Interviewer: The target is the BON domain of the outer membrane lipoprotein DolP from Haemophilus influenzae.

Target sequence: KDSWLTTQVKSKMFVDGRVKATDVKVISENGEVFLLGNVTQSQANAAADIASKISGVKKVIKVFKYLD

Starting minibinder: MSRLKKIAKMIIRLAAAVDGDKVPEKELNELRSLNVEEDEDYEPISVEIFPKDKNTGKLKEIVPLPIKLTKKEWNIFIDDFEEVFKEVKKELSQ

Backbone model:
């Protein structure tokens, strides 16, 4: 539904490279961004940092099974 | 409603209810009351909600909500999350 924000998060993750965009499921609406996946804590933190810097993001919700 | 769907709904509702530094204690307690059987097959899933501070633009960690799911449950949970998300958001918009 809120596909612009989801697209921006995935695009930014792809360009950044600290975490593979395909390893993180991104779901967003009304400025809330949910990040889900199986990654390291460092990768999850990188994904959240990237999401937090996008205009319109009000909250980041990390839902991860950490590999480390 | 399955336990996995209940957990997903609670996370989504809790995230929506967090407002600045205020923790929605009622919703938080409801999530904590969902029993997770002690079992060697359960693995911790990290759930953390970070509202963004409008003045600084930095994330503020408010709610660490570890839950436990088996590997099978996690796979179902993550596959179904988007459908549950849409359902909850429709409910909240009414």
């Amino acid at each position: 539904k809120d596909s612009w924000l989801t697209t921006q998060v995935k695009s930014k993750m792809f360009v950044d490279g600290r975490v593979k965009a395909t390893d993180v499921k991104v779901i967003s609406e009304n400025g809330e961004v949910f990040l889900l996946g199986n990654v390291t804590q460092s990768q999850a933190n990188a994904a959240a940092d990237i999401a937090s810097k996008i205009s319109g993001v009000k909250k980041v919700i990390k839902v991860f099974k950490y590999l480390d | 409603m399955s336990r996995l769907k209940k957990i997903a709904k609670m996370i989504i509702r809790l995230a929506a209810a967090v407002d600045g530094d205020k923790v929605p204690e009622k919703e938080l307690n409801e999530l904590r009351s969902l029993n997770v059987e002690e079992d060697e097959d359960y693995e911790p899933i990290s759930v953390e909600i970070f509202p963004k501070d409008k003045n600084t633009g930095k994330l503020k960690e408010i709610v660490p909500l570890p839950i436990k799911l088996t590997k099978k449950e996690w796979n179902i949970f993550i596959d179904d999350f988007e459908e549950v998300f849409k359902e909850v958001k429709k409910e909240l918009s009414q």

Designer: Every structure and every effect on binding described here comes from computation rather than experiment.

Interviewer: What do the binder swaps E48L and F85K do?

Designer: They are predicted to be deleterious, so the starting design remains the baseline. In strand 1, L48 keeps the backbone hydrogen bond to target K62 but cannot form glutamate's salt bridge with it. In helix 3, K85 still lies against target I27 and F34 and now pairs with E29, while binder K89 shifts its salt bridge from target E32 to E29. Losing either the acid or the aromatic ring could explain the drop.

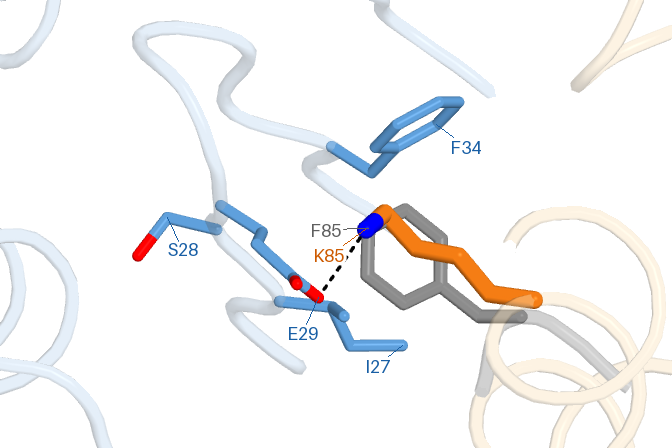
Binder swap F85K, with the old side chain in gray, the new one in orange, and target residues including I27, E29 and F34 in blue. These views use one predicted model apiece and draw its polar contacts as dashes; some don't hold up in repeat predictions, and the text doesn't count them.

Interviewer: How about F50W with W74Q?

Designer: That variant ranks lower. In strand 1, W50 meets target V60 and K62 as phenylalanine does. The larger change is in helix 3, where W74 spans target G37, N38, V63, F64 and K65, while glutamine reaches only K65. Losing the ring's broad cover is the likelier cause, though the swaps are not separated.

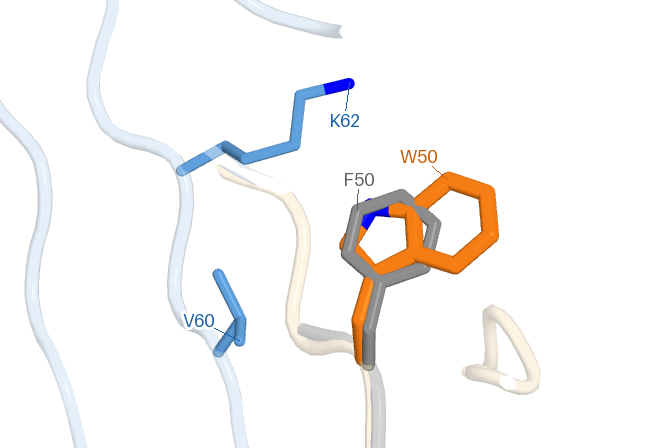
Binder swap F50W beside target V60 and K62.

Interviewer: And A15M together with K89N?

Designer: Predicted binding is reduced. In helix 1, methionine keeps alanine's packing against target F34 and I61 and extends to E32 and K59, but binder A16 loses its backbone hydrogen bond to target K59. In helix 3, the shorter, uncharged N89 gives up the salt bridge to target E32 and hardly reaches E29. Either swap may be responsible.

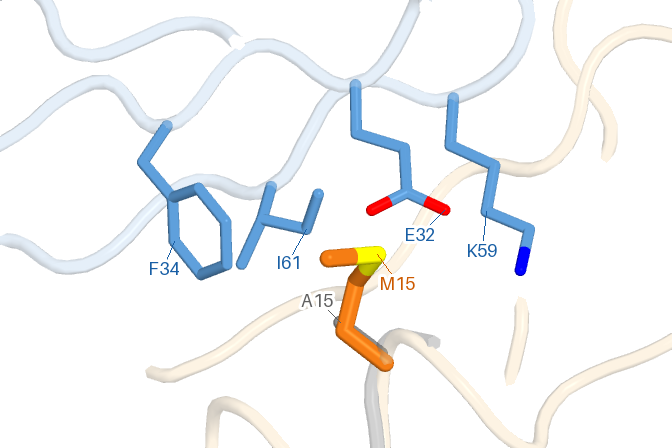
Binder swap A15M among target E32, F34, K59 and I61.

Interviewer: What happens with F50Y and S93A?

Designer: The pair is predicted to be neutral and is not kept. Tyrosine preserves the backbone bond to target V60 and the packing against V60 and K62, so its hydroxyl seems tolerated. Binder position 93, in helix 3, has no lasting contact with the target either way.

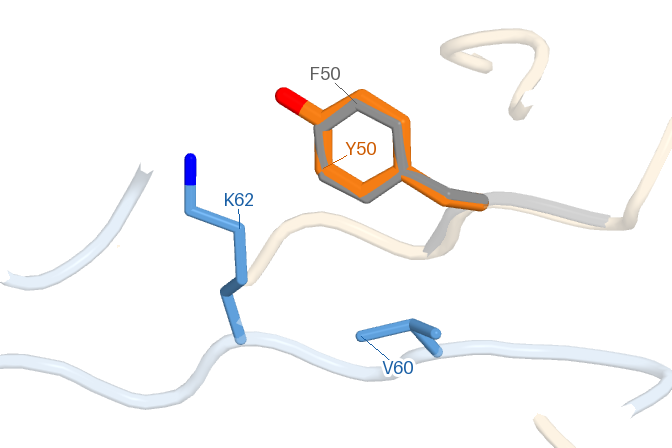
Binder swap F50Y beside target V60 and K62.

Interviewer: What about I45Q and E82W?

Designer: Together they are expected to hurt. Q45 in strand 1 still rests against target K65, and W82 in helix 3 against target I27. New hydrogen bonds form to target Y66, but binder W74 loses its packing with target G37 and N38. These mixed changes leave the cause unclear.

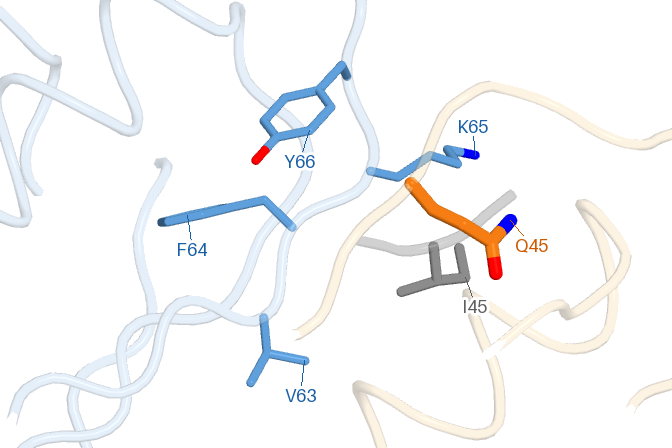
Binder swap I45Q near target V63, F64, K65 and Y66.

Interviewer: How do P51R and F85V fare?

Designer: Predicted binding is improved, and this variant becomes the baseline. R51 in strand 1 only grazes target K58 and K59, as proline does, and the smaller V85 retains contact with target I27, E29 and F34. Binder V18, E48 and K52 gain packing against target K59, K62 and S52, respectively, while helix 3 sheds some contacts. Proline fits poorly in most strands, so its removal may help this one settle, but neither swap can take the credit alone.

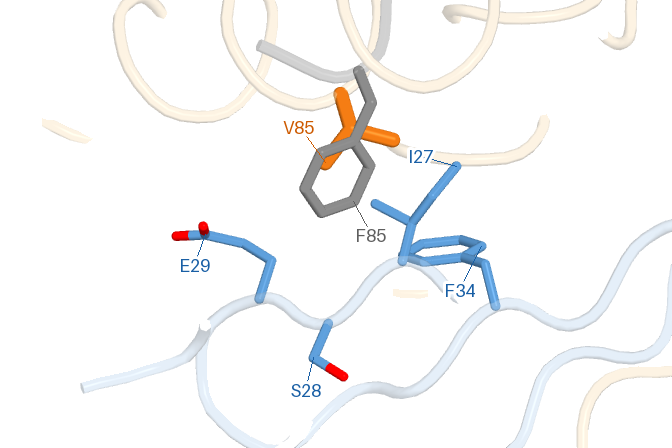
Binder swap F85V beside target I27, E29 and F34.

Interviewer: What comes of D19K with K71E?

Designer: Predicted binding is essentially unchanged, so the baseline stays. Binder loop position 19 makes no steady contact before or after. In helix 3, E71 forms a salt bridge with target K65 where lysine has no partner. An exposed charge pair competes with water, which may be why it brings no evident gain.

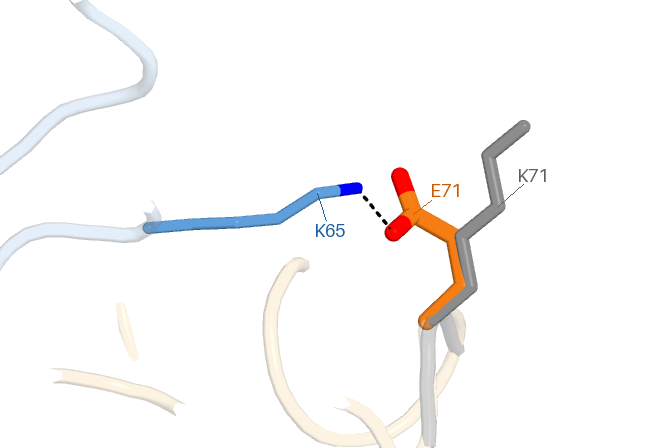
Binder swap K71E beside target K65.

Interviewer: And M10L with K68N?

Designer: This variant ranks higher, and both swaps are carried forward. Neither position, in helix 1 and strand 2 respectively, holds a contact with the target before or after. Binder K52 gains a hydrogen bond to the backbone of target I54, and binder K89 trades salt bridges with target D2 and E29 for one with E32. An indirect effect is possible, but the contacts offer no clear explanation.

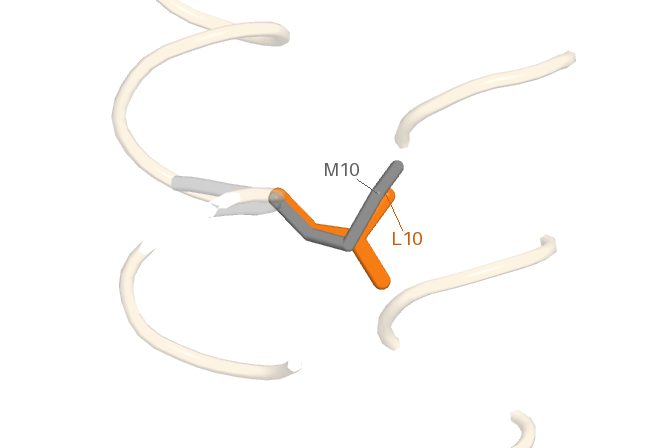
Binder swap M10L, with no target residue close enough to be drawn.

Interviewer: What is the effect of A16Y and E48F?

Designer: They are predicted to be deleterious. Y16 in helix 1 simply keeps alanine's backbone bond to target K59. F48 retains backbone pairing and packing with target K62, but loses glutamate's salt bridge to it and the hydrogen bond to target Y66. Binder F77 also loses contact with target L36 and V63. As with E48L, the result suggests that an acid suits this site better than a hydrophobic group.

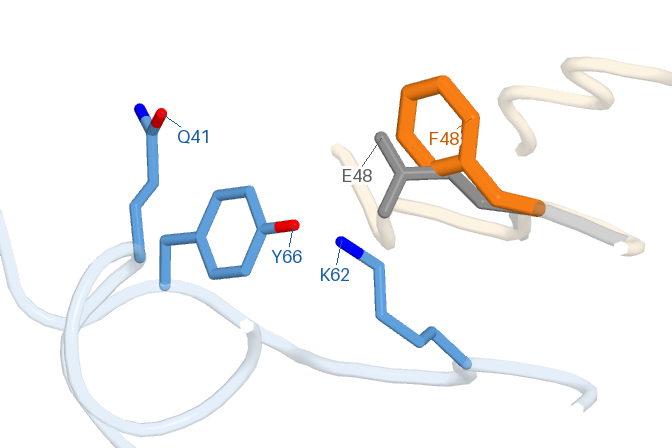
Binder swap E48F among target Q41, K62 and Y66.

Interviewer: How about K9R and I12V?

Designer: The variant ranks slightly higher and becomes the baseline. Both swaps are in helix 1. Position 9 stays without a steady target contact, and valine, a carbon shorter than isoleucine, still sits against target F34. The contacts do not account for the small gain.

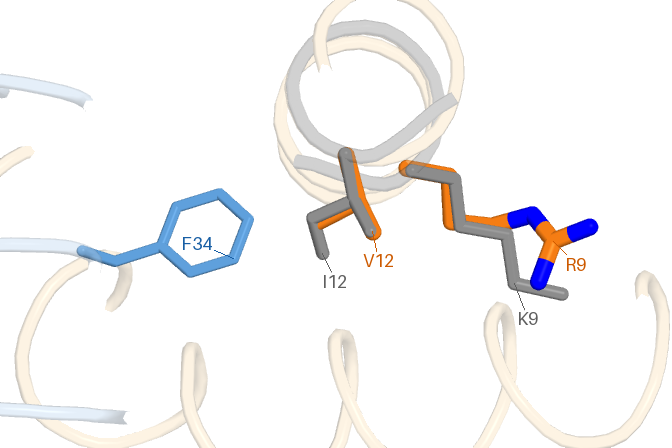
Binder swaps I12V and K9R, shown with target F34.

Interviewer: What do K52D and K89Y do?

Designer: They are expected to hurt. K52 in strand 1 lies along target S52 and K58 and donates hydrogen bonds to the backbone of target S52 and I54. Aspartate, short and negative, keeps only the backbone pairing with target K58. Y89 extends beyond lysine's contact with target E29 to N30, E32 and F34, with a hydrogen bond to E32. The losses at binder position 52 may outweigh that, or tyrosine may itself be a poor fit.

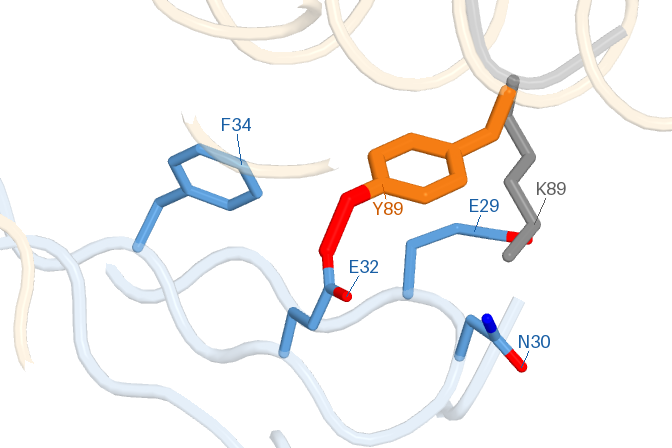
Binder swap K89Y among target E29, N30, E32 and F34.

Interviewer: And the neighboring swaps S46F and V47E?

Designer: Predicted binding is reduced. In strand 1, F46 keeps serine's backbone bond to target F64 and its contact with Y66, while E47, like valine, only brushes the target. Binder E48 loses its hydrogen bond to target Y66, and binder K52 its packing against target S52. Added bulk or charge may disturb how the strand lies.

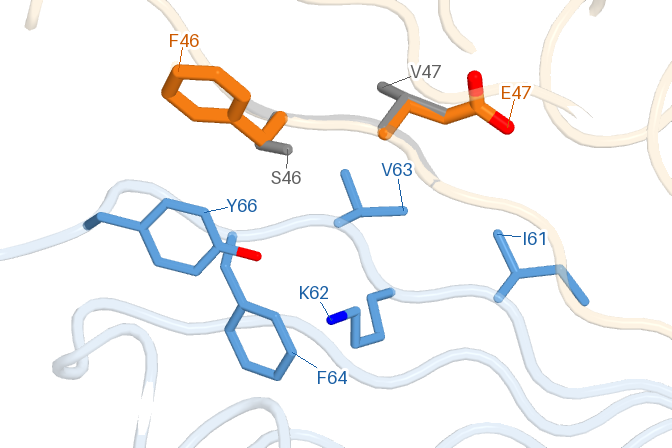
Binder swaps S46F and V47E along target I61, K62, V63, F64 and Y66.

Interviewer: Where does V12Y with P44Q land?

Designer: It ranks about level with the baseline and is not kept. Y12 adds target E29 to the existing contact with F34, but binder V85 loses its packing against target I27 and F34, so gains and losses may cancel. In strand 1, Q44 stays at the fringe of the interface, like proline.

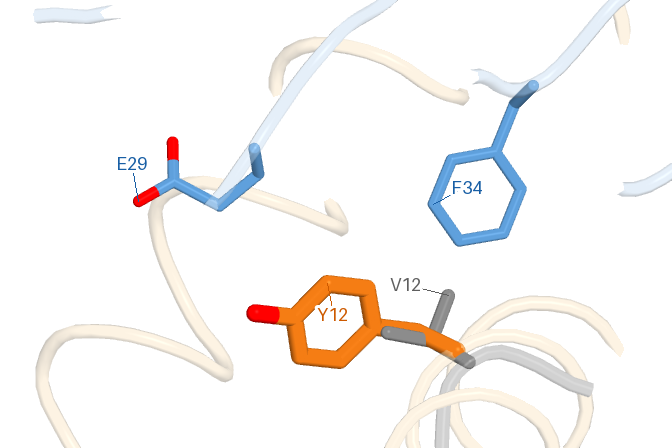
Binder swap V12Y beside target E29 and F34.

Interviewer: What about V12T and I76E?

Designer: They are predicted to be neutral, and the baseline stands. The more polar threonine only skims target F34, where valine packs, and position 76 in helix 3 has no stable target contact in either form. Close packing from binder position 12 appears dispensable here.

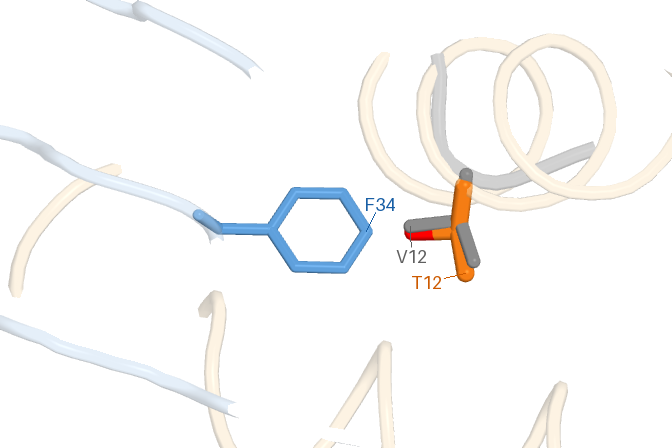
Binder swap V12T beside target F34.

Interviewer: And V12M with E43D?

Designer: That variant ranks lower. M12 still meets target F34, and D43 in strand 1 keeps the salt bridge to target K65 and adds packing. Helix 3 contacts rearrange: binder W74 and I78 gain some near target G37, but W74 loses target F64, and binder F77 loses target L36 and V63. That shift may be the cost, but it cannot be assigned to one swap.

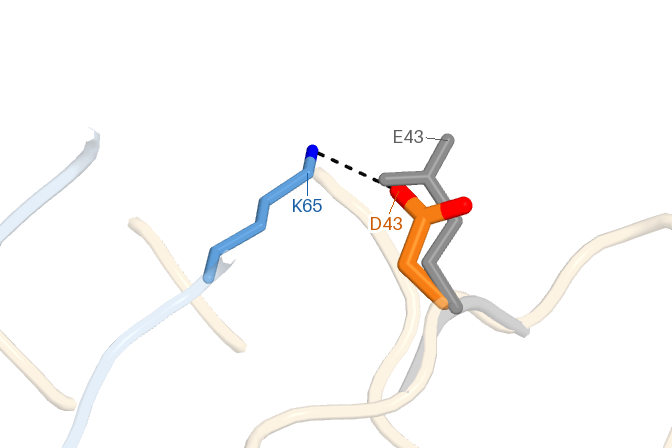
Binder swap E43D beside target K65.

Interviewer: How do F50L and K89M fare?

Designer: The pair is expected to hurt. Leucine keeps the backbone bond to target V60 and the contact with K62, but no longer packs against V60. M89 adds target F34 to its contact with E29, while removing a positive charge beside target acids. Either loss could matter.

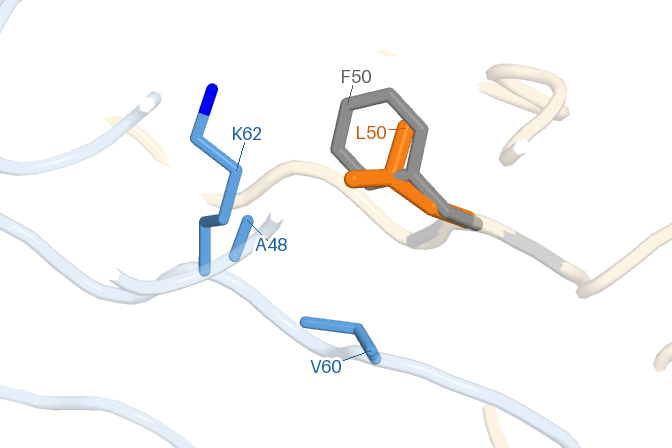
Binder swap F50L near target A48, V60 and K62.

Interviewer: What happens with K52M and K71W?

Designer: Predicted binding is about the same, so neither is adopted. M52 loses lysine's side-chain hydrogen bonds but keeps its packing against target S52 and K58. W71 gains contact with target N38 and K65. A long side chain may matter more than charge at binder position 52, unless the tryptophan is offsetting a loss.

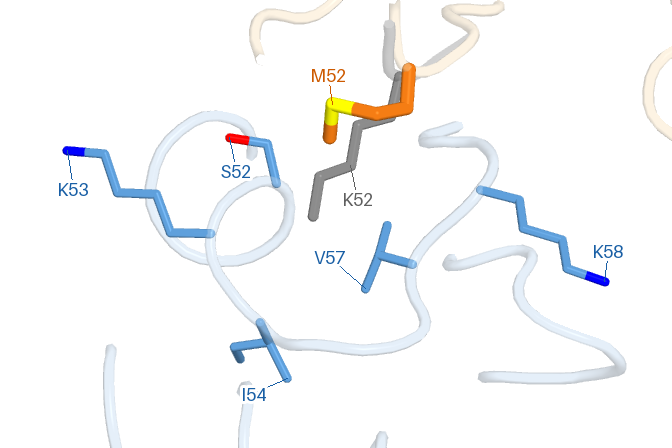
Binder swap K52M near target S52, I54 and K58.

Interviewer: What about N35F paired with F50L?

Designer: This combination is predicted to be neutral, leaving the baseline in place. Binder loop position 35 has no persistent target contact either way, and here L50 keeps phenylalanine's packing against both target V60 and K62. Leucine can therefore be tolerated, which casts suspicion on K89M in the earlier pair without proving it responsible.

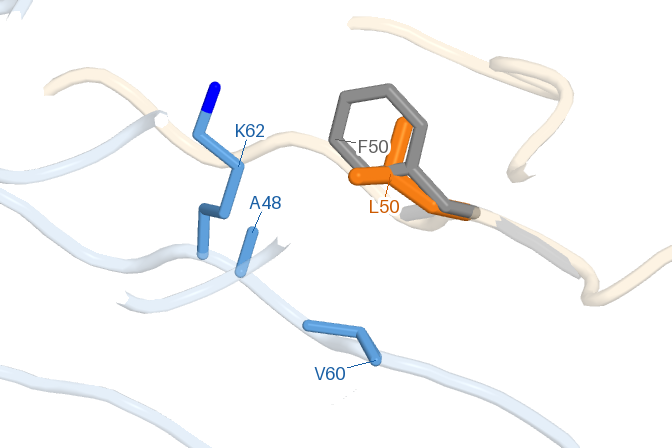
Binder swap F50L shown with target A48, V60 and K62.

Interviewer: Which design is best overall?

Designer: The one carrying K9R, M10L, I12V, P51R, K68N and F85V. It ranks far higher than the start, and its interface is predicted with confidence.

Final sequence: MSRLKKIARLIVRLAAAVDGDKVPEKELNELRSLNVEEDEDYEPISVEIFRKDKNTGKLKEIVPLPINLTKKEWNIFIDDFEEVVKEVKKELSQ

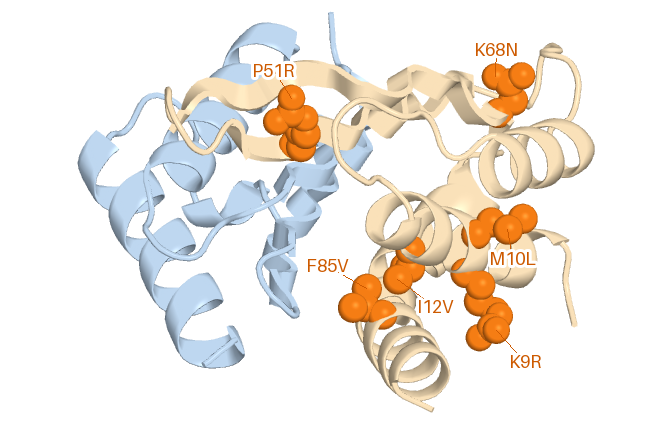
The whole final complex, with the target in pale blue, the binder in pale orange, and side chains that differ from the start as orange spheres.

Interviewer: What does this target want from a binder?

Designer: The predictions favor a strand that pairs its backbone with the target's, joining binder positions 46, 48, 50 and 52 to target F64, K62, V60 and K58. Along it, they favor glutamates at binder 43 and 48 facing target K65 and K62, an aromatic residue or leucine at binder 50 covering target V60, and a long side chain at binder 52.

Beside the strand, they favor hydrophobic cover from the helices: binder W74 across target G37 and V63 to K65, and binder F77, F81 and V85 over target L36, V63, I27 and F34. Small residues suffice at binder 12 and 15, and lysine at binder 89 appears to suit the acidic patch around target E29.

The predictions argue against hydrophobic replacements for binder E48, shrinking W74, aspartate at 52, combining bulk at 46 with an acid at 47, and replacing K89. Each of these lessons is inferred from paired swaps, and extra contacts alone are no assurance of better predicted binding.